Q: The target is alkyl hydroperoxide reductase E from Actinomycetota, with this sequence: MAVEVGDKAPDFELKDQHGQPVKLSDFRGDKNVVLVFYPFAFTGVCTGELCAIRDELVPVLPDADAQVLAVSCDTMFALRVFGEQQGLEYPLLSDYWPHGAVAREYGVFDETKGCAVRGTFIIDKDGIVRWKVVNAIPDARDVNEYRQVLESL

The starting minibinder is: GREELREKMRRYFEAHRPQFLSAVELTAEDAKSPREVKKIIYLYQYFMFLAMADEMGIEISDVSRDDVRYFFRYMDENSSEELRELYRRAA

Predicted structure:
């Protein structure tokens, strides 16, 4: 079952690219969360989206009391290399083991490809999903929509 | 022993085969030479080895070079159709 607007976002704990645990519920009461699922590190569309987040969204996150969490089924070792190569400092979370478990819980896992599709969930400080978009793997998402949603919270 | 480790390696790859193939295929879409494809394949093989070692609690220094080469060869041989296609596209 896919996570829908109005649902309480399922909690999870995943390691970031540095091996550090990040739990979604740690942001409850503190920050809105932009939760970005994507297929794989190193690929063109994914790199473009994550760099756009770095350039266009991250600078305004403090004003929105917000945090970006990006999730793929890559190993944390791949994510560390990817983050260093692309200058990505926000958490890149590894949904590698159990394989795609979080993406499945959010309803954005593609069983044929073995990866997440392009799903974004914006979650308020109460842990409620306020907005979502799900695009097919070839179709880049628009970072400007994330900013607009955060401004409306 | 060695045979036990190699059986775990085979099972680990088979459990993660779809992710490995999809990652290599998508990353190699724009590869411009067979050499670039080879580098991409090696990169993902190495990442899989590290992930396996971490999940099994295995110290990397305890794995012989021969066992690592066995693992990478197993992955090559058991993905050969898909990998040959990537080399062909890049040629």
């Amino acid at each position: 079952m896919a996570v829908e607007v109005g649902d309480k976002a399922p909690d999870f704990e995943l390691k970031d690219q540095h091996g550090q645990p990040v739990k979604l519920s740690d942001f409850r009461g503190d920050k809105n969360v932009v939760l970005v699922f994507y297929p794989f590190a190193f690929t063109g569309v994914c790199t473009g989206e994550l760099c756009a987040i770095r350039d266009e969204l991250v600078p305004v996150l403090p004003d929105a009391d917000a945090q970006v969490l990006a999730v793929s089924c890559d190993t944390m070792f791949a994510l560390r290399v990817f983050g260093e190569q692309q200058g990505l400092e926000y958490p890149l979370l590894s949904d590698y083991w159990p394989h795609g478990a979080v993406a499945r819980e959010y309803g954005v896992f593609d069983e044929t490809k073995g990866c997440a599709v392009r799903g974004t969930f914006i979650i308020d400080k109460d842990g409620i999903v306020r907005w979502k978009v799900v695009n097919a793997i070839p179709d880049a998402r628009d970072v400007n929509e994330y900013r607009q949603v955060l401004e409306s919270l | 022993g060695r045979e036990e480790l190699r059986e775990k390696m085979r099972r680990y790859f088979e459990a993660h085969r779809p992710q490995f193939l999809s990652a290599v295929e998508l990353t190699a879409e724009d590869a411009k030479s067979p050499r670039e494809v080879k580098k991409i394949i090696y990169l993902y093989q190495y990442f899989m080895f590290l992930a396996m070692a971490d999940e099994m609690g295995i110290e990397i220094s305890d794995v012989s070079r021969d066992d690592v080469r066995y693992f990478f060869r197993y992955m090559d041989e058991n993905s050969s159709e898909e990998l040959r296609e990537l080399y062909r596209r890049a040629a």

A: All the structures and binding effects discussed here are computed predictions, not measurements.

Q: Is the binder's Y12→W mutant predicted to bind more tightly than the starting design, our baseline?

A: No, its predicted binding is weaker. Y12, on the binder's first helix, rests against target Y96 and hydrogen-bonds to it. With tryptophan there, the complex cannot be modelled reliably, so the new contacts are unknown. The larger ring system may simply fit poorly beside Y96.

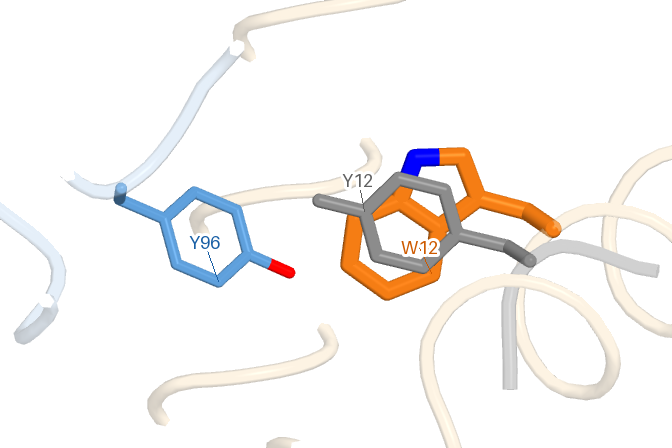
Y12→W beside target Y96, with the old side chain in gray, the new one in orange and target residues in blue. The close-ups each come from a single predicted structure, whose polar contacts are dashed; the text counts only contacts that most of the models share.

Q: Would H16→Y/D54→E be preferred over the baseline?

A: No, the baseline is expected to bind better. On the first helix, H16 touches target Y96, and tyrosine also reaches W97 and H99. On the second, position 54 stays against target F77 and, as the longer glutamate, adds a salt bridge to K15. These extra contacts don't explain the decline, and either mutation could be responsible.

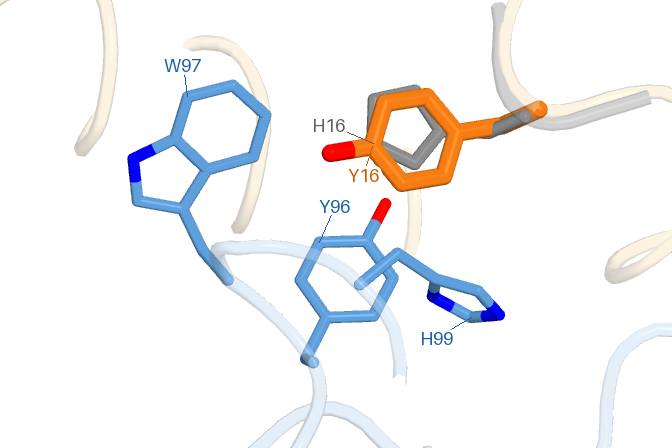
H16→Y with target Y96, W97 and H99.

Q: Good or bad for binding: S22→G/S79→F?

A: Bad, by prediction. S22, on the first helix, sits against target F40 and hydrogen-bonds to the backbone of K113, whereas glycine only grazes them. Binder position 79, on the third helix, has no lasting target contact in either form. Although binder A51 picks up target F77, the lost serine is the likelier cause, especially as glycine also tends to destabilize helices.

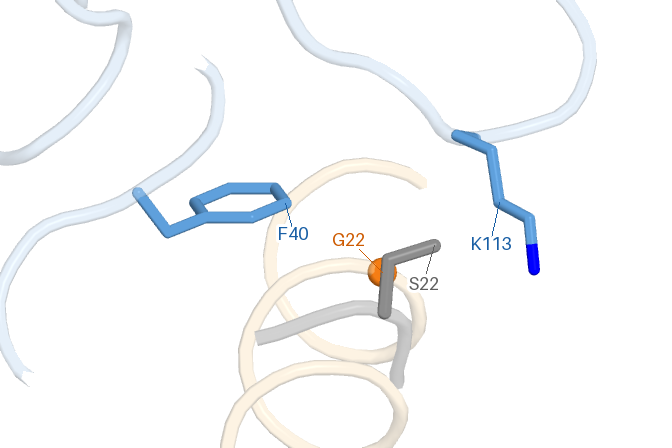
S22→G with target F40 and K113.

Q: How does Y12→M rate as a modification?

A: Most likely neutral for predicted binding, so the baseline stays. Methionine gives up the tyrosine's hydrogen bond and hardly meets target Y96. Further along the helix, binder A15 gains contact with target W97, H16 with H99, and Q19 with G114. Either these compensate or the original hydrogen bond contributes little.

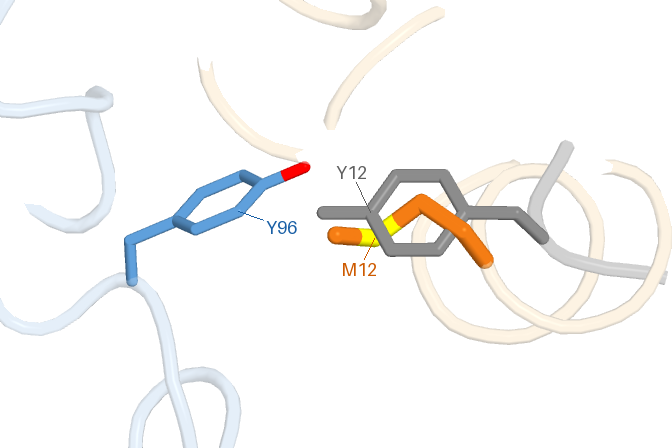
Y12→M beside target Y96.

Q: Is Y12→F/H16→F expected to increase affinity?

A: No, a decrease is expected. Binder F12 still lies against target Y96 but has no hydroxyl for the hydrogen bond, while F16 extends the histidine's reach from Y96 to W97 and H99. Methionine at 12 loses the same bond without penalty, so suspicion falls somewhat more on the larger ring at 16, though the two effects are not separated.

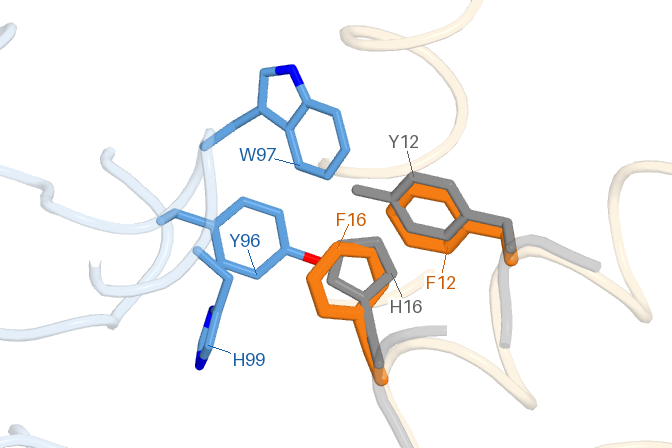
Y12→F/H16→F with target Y96, W97 and H99.

Q: Where does H16→A/Y44→L land relative to the baseline?

A: On par in predicted binding, and neither mutation is kept. Even alanine at 16 touches target Y96. Y44, on the second helix, only brushes target A41 and F42, and leucine makes no stable contact. Elsewhere, binder Y12 and A15 gain target W97 and Q19 gains G114, while Y12 loses its hydrogen bond and F47 loses target F42. Neither original ring appears essential.

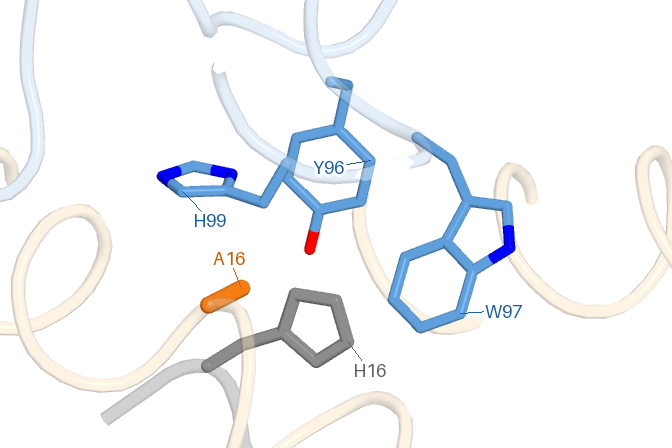
H16→A with target Y96, W97 and H99.

Q: Does E55→L bind the target more tightly in the models?

A: No, predicted binding is essentially unchanged. E55, on the second helix, leans on target W97. Leucine touches both W97 and Y96, and binder H16 gains a hydrogen bond to Y96. A hydrophobic side chain seems a natural partner for these rings, but the glutamate's methylene groups may already serve well enough, and E55 stays.

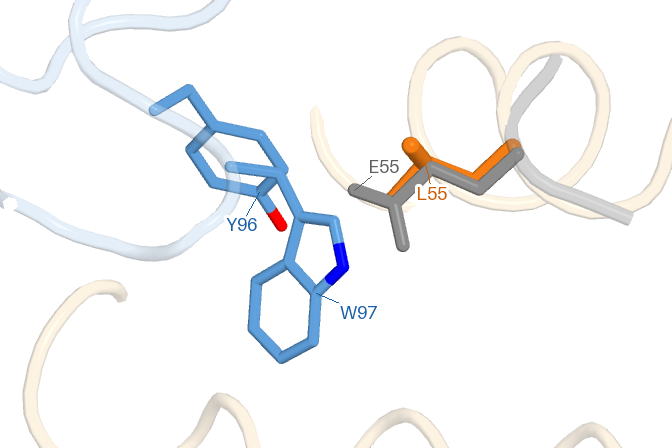
E55→L with target Y96 and W97.

Q: Would S22→N/A51→V be favored over the baseline?

A: No, the baseline is predicted to bind far better. The mutant has no trustworthy docked arrangement, so only the original contacts are known: binder S22 against target F40 and the K113 backbone, and A51, on the second helix, against target T75 and Y96. Both small residues lie close to the target, and enlarging either could keep the helices from seating.

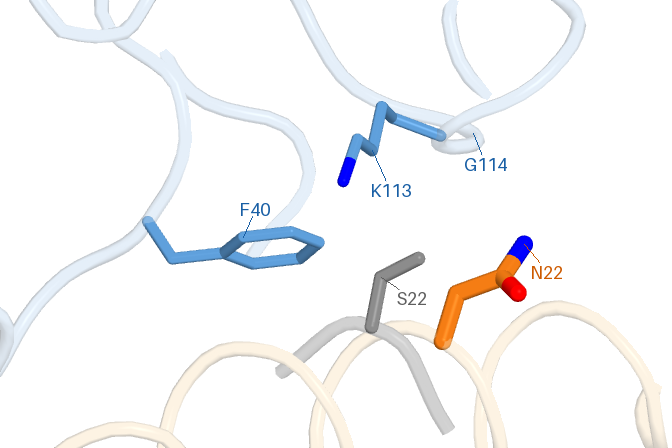
S22→N with target F40, K113 and G114.

Q: Is H16→F/L50→H good or bad for binding?

A: It is predicted to be bad. Phenylalanine at 16 again spans target Y96, W97 and H99. Position 50, on the second helix, keeps its contact with target F77, although polar histidine may suit that ring less than leucine does. Every mutant so far with phenylalanine or tyrosine at 16 fares worse, but each carries a second mutation.

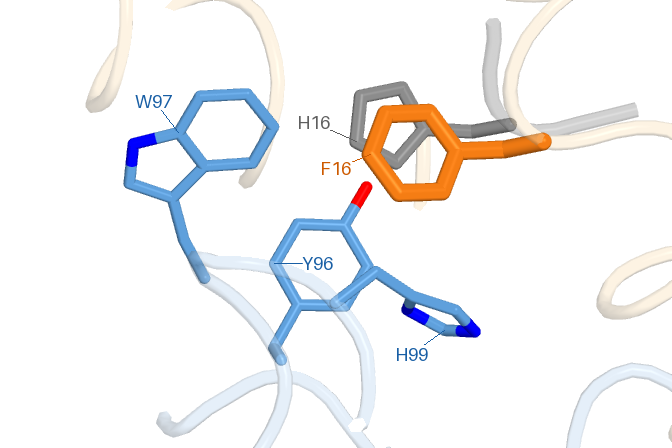
H16→F with target Y96, W97 and H99.

Q: How would you rate L26→M?

A: Most likely beneficial, with a large predicted gain, and it becomes the baseline. Position 26, on the first helix, lies against target F40 both before and after, so the contacts alone don't account for the improvement. Methionine is longer, unbranched and flexible, and its sulfur interacts well with aromatic rings, so it plausibly fits this surface more closely. As the only mutation, it earns the credit.

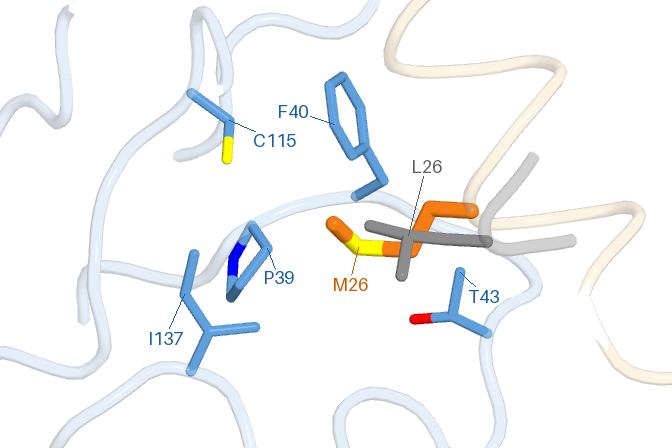
L26→M with target P39, F40, T43, C115 and I137.

Q: Should Q19→N/Y44→R raise affinity over the M26 baseline?

A: Yes, an increase is expected, and both mutations are carried forward. In the baseline, binder Q19 touches target Y96 and H99. The shorter asparagine leaves Y96, touches F40, H99 and G114, and hydrogen-bonds to the backbones of C73 and G114. Where Y44 only skims the target, arginine hydrogen-bonds to the backbone of A41 and forms a salt bridge with D74.

Binder Y12 also gains target Y96 and S22 gains K113, while F47 loses F42. Both new side chains find well-matched polar partners, so the benefit can't be assigned to just one.

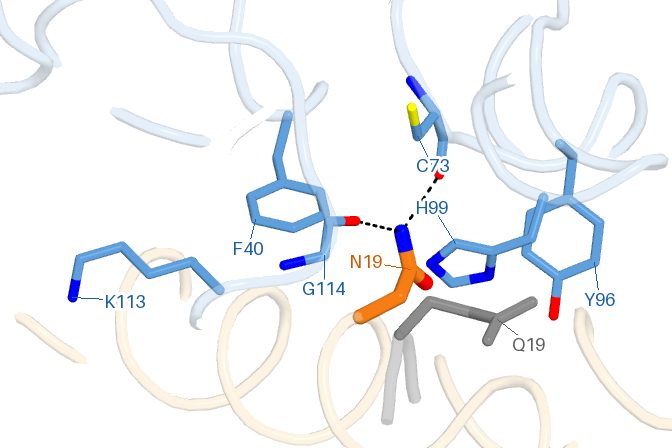
Q19→N with target F40, C73, Y96, H99, K113 and G114.

Q: Where does Y12→H fall against this baseline?

A: About level in predicted binding, so Y12 remains. Histidine keeps the contact with target Y96 and adds a hydrogen bond that the tyrosine lacks in this baseline, and binder F47 regains target F42. As with methionine, the result suggests that this hydrogen bond matters little.

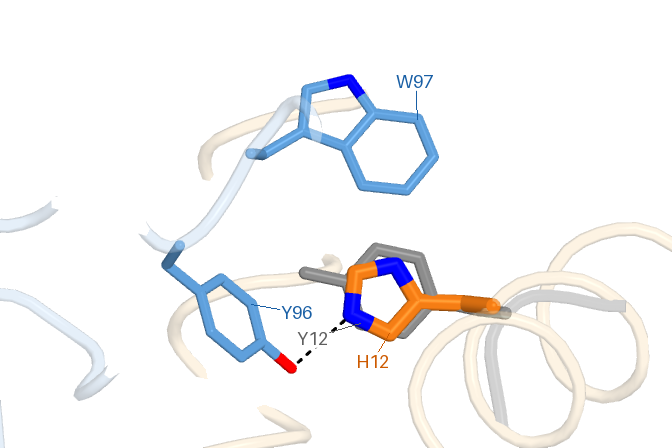
Y12→H with target Y96 and W97.

Q: Is N19→D/F47→M predicted to bind more tightly?

A: No, predicted binding is far weaker, and the mutant can't be placed on the target with confidence. In the baseline, binder N19 bonds to the backbones of target C73 and G114, while F47, on the second helix, rests on target F77, A78 and V81. Aspartate removes the amide's hydrogen-bond donor and puts a charge near backbone oxygens, and methionine removes a broad aromatic face. Either could be costly.

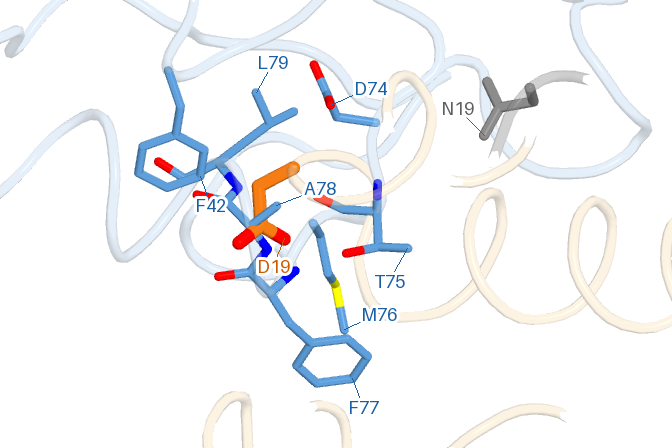
The N19→D mutation, with the mutant laid onto the earlier design's pose and target F42, D74, T75, M76, F77, A78 and L79 drawn.

Q: Would S22→G/A23→V be preferred for engaging the target?

A: No, the predictions favor the baseline by a wide margin. Glycine again loses the serine's hydrogen bond to the target K113 backbone and most of its contact with F40 and K113. Next door, valine touches target F40 as alanine does, but is bulkier and less comfortable in a helix. Both mutants with G22 do worse, which points toward the serine, while V23 may add to the cost.

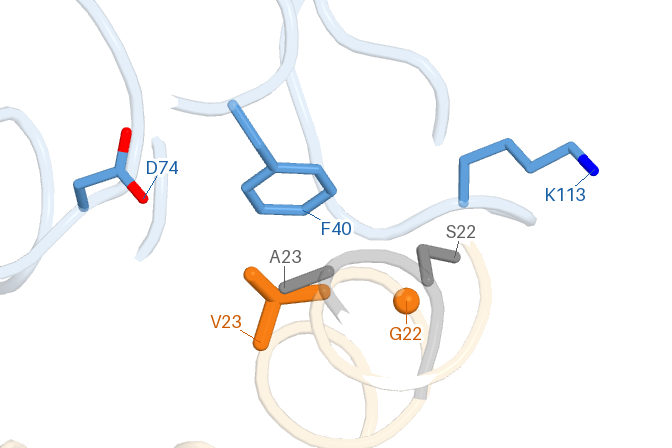
S22→G/A23→V with target F40, D74 and K113.

Q: Good or bad for binding: Y12→F/F47→L?

A: Very bad, according to the prediction. Phenylalanine at 12 preserves the contact with target Y96. At 47, leucine retains only target A78, losing F77 and V81, and binder A51 also loses F77. The visible damage centers on 47, suggesting that leucine is too small to cover this hydrophobic patch, though F12 may contribute.

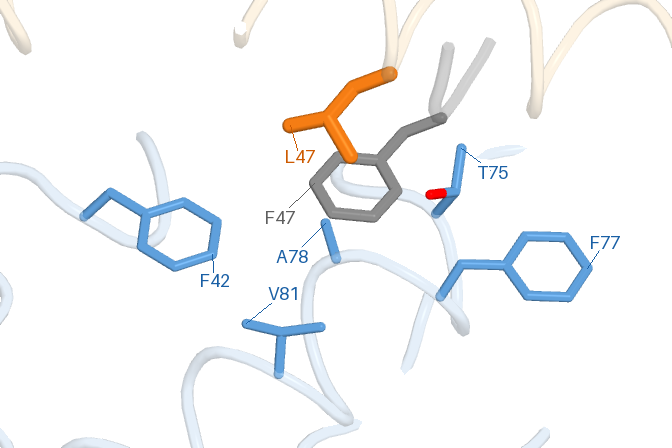
F47→L with target F42, T75, F77, A78 and V81.

Q: What is the rating for N19→E/M26→E?

A: Most likely harmful, with a large predicted loss. Glutamate at 19 keeps only target H99 and forfeits the backbone hydrogen bonds. Binder M26 nestles against target P39, F40 and I137 in this baseline, whereas glutamate keeps only F40 and forms a salt bridge with K113. Binder S22 and E55 also lose packing against target K113 and W97, respectively, while Y12 trades packing on Y96 for a hydrogen bond and F47 gains F42. The salt bridge apparently can't repay the lost backbone bonds and hydrophobic contact.

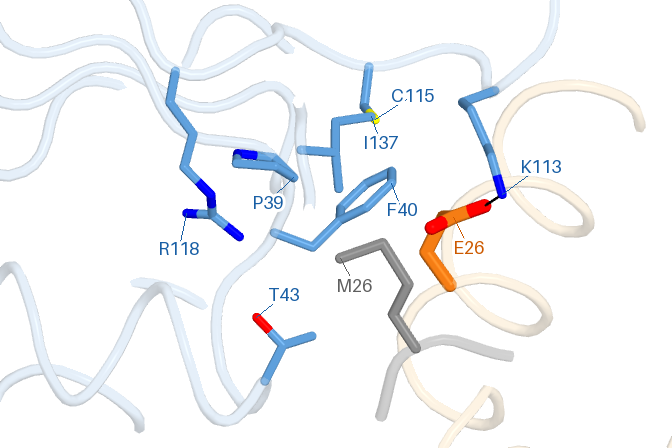
M26→E with target P39, F40, T43, K113, C115, R118 and I137.

Q: Is an increase in affinity expected from H16→M/T27→Q?

A: Yes, an increase is expected, and this mutant becomes the baseline. Methionine at 16 touches target Y96, W97 and H99, as histidine does by this stage, perhaps molding to the rings more easily. T27, on the first helix, scarcely reaches target A41, F42 and T43, while the longer glutamine settles against F42. Binder A15 gains target W97, though F47 loses V81 and D54 loses F77. The gain belongs to the pair of mutations.

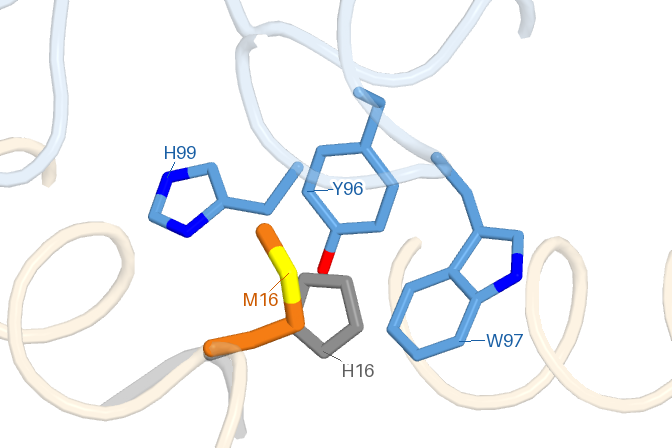
H16→M with target Y96, W97 and H99.

Q: With M16 and Q27 in place, where does Y12→H land?

A: On par in predicted binding, so it isn't adopted. Both side chains touch target Y96 and W97. Histidine again adds a hydrogen bond to Y96, and binder F47 recovers target V81, but neither brings a clear advantage.

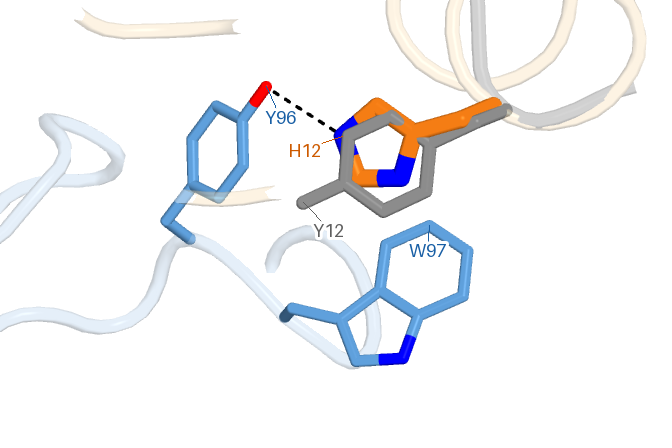
Y12→H with target Y96 and W97.

Q: Which design is best overall?

A: The one carrying H16→M/Q19→N/L26→M/T27→Q/Y44→R. It is predicted to bind far better than the starting design, with a confidently modelled interface. Its sequence is: GREELREKMRRYFEAMRPNFLSAVEMQAEDAKSPREVKKIIYLRQYFMFLAMADEMGIEISDVSRDDVRYFFRYMDENSSEELRELYRRAA

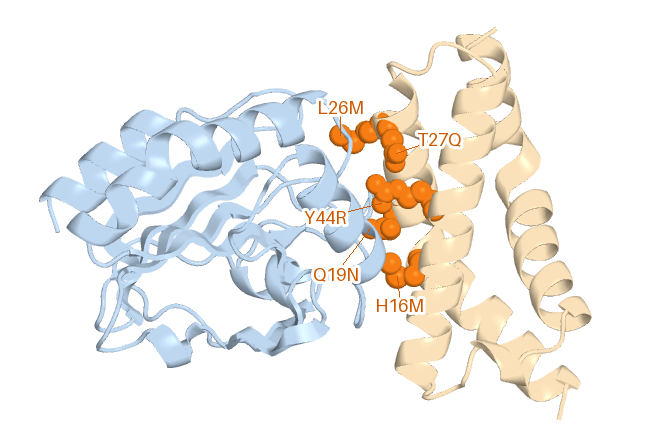
The final complex, with the target in pale blue, the binder in pale orange and side chains that differ from the start as orange spheres.

Q: What does this target want from a binder?

A: The predictions favor hydrophobic contact at two patches. Methionine at binder position 26, the only mutation shown to help on its own, meets target P39, F40 and I137. Phenylalanine at 47 covers target T75, F77 and A78, with binder L50 also against F77.

They also favor precisely placed polar groups: asparagine at 19 for the backbones of target C73 and G114, serine at 22 for the K113 backbone, and arginine at 44 for A41 and D74. Small alanines at 23 and 51 seem to suit close approach, and glutamine at 27 reaches target F42. Around target Y96, W97 and H99, methionine works at binder 16, while 12 tolerates tyrosine, histidine or methionine and 55 accepts glutamate or leucine.

The predictions disfavor tryptophan at 12. Less certainly, since these come from double mutants, they disfavor acids at 19 or 26, glycine or asparagine at 22, valine at 23 or 51, leucine or methionine at 47, and phenylalanine or tyrosine at 16. An added contact or salt bridge is no guarantee of better predicted binding, especially when it costs a backbone hydrogen bond or a close hydrophobic fit.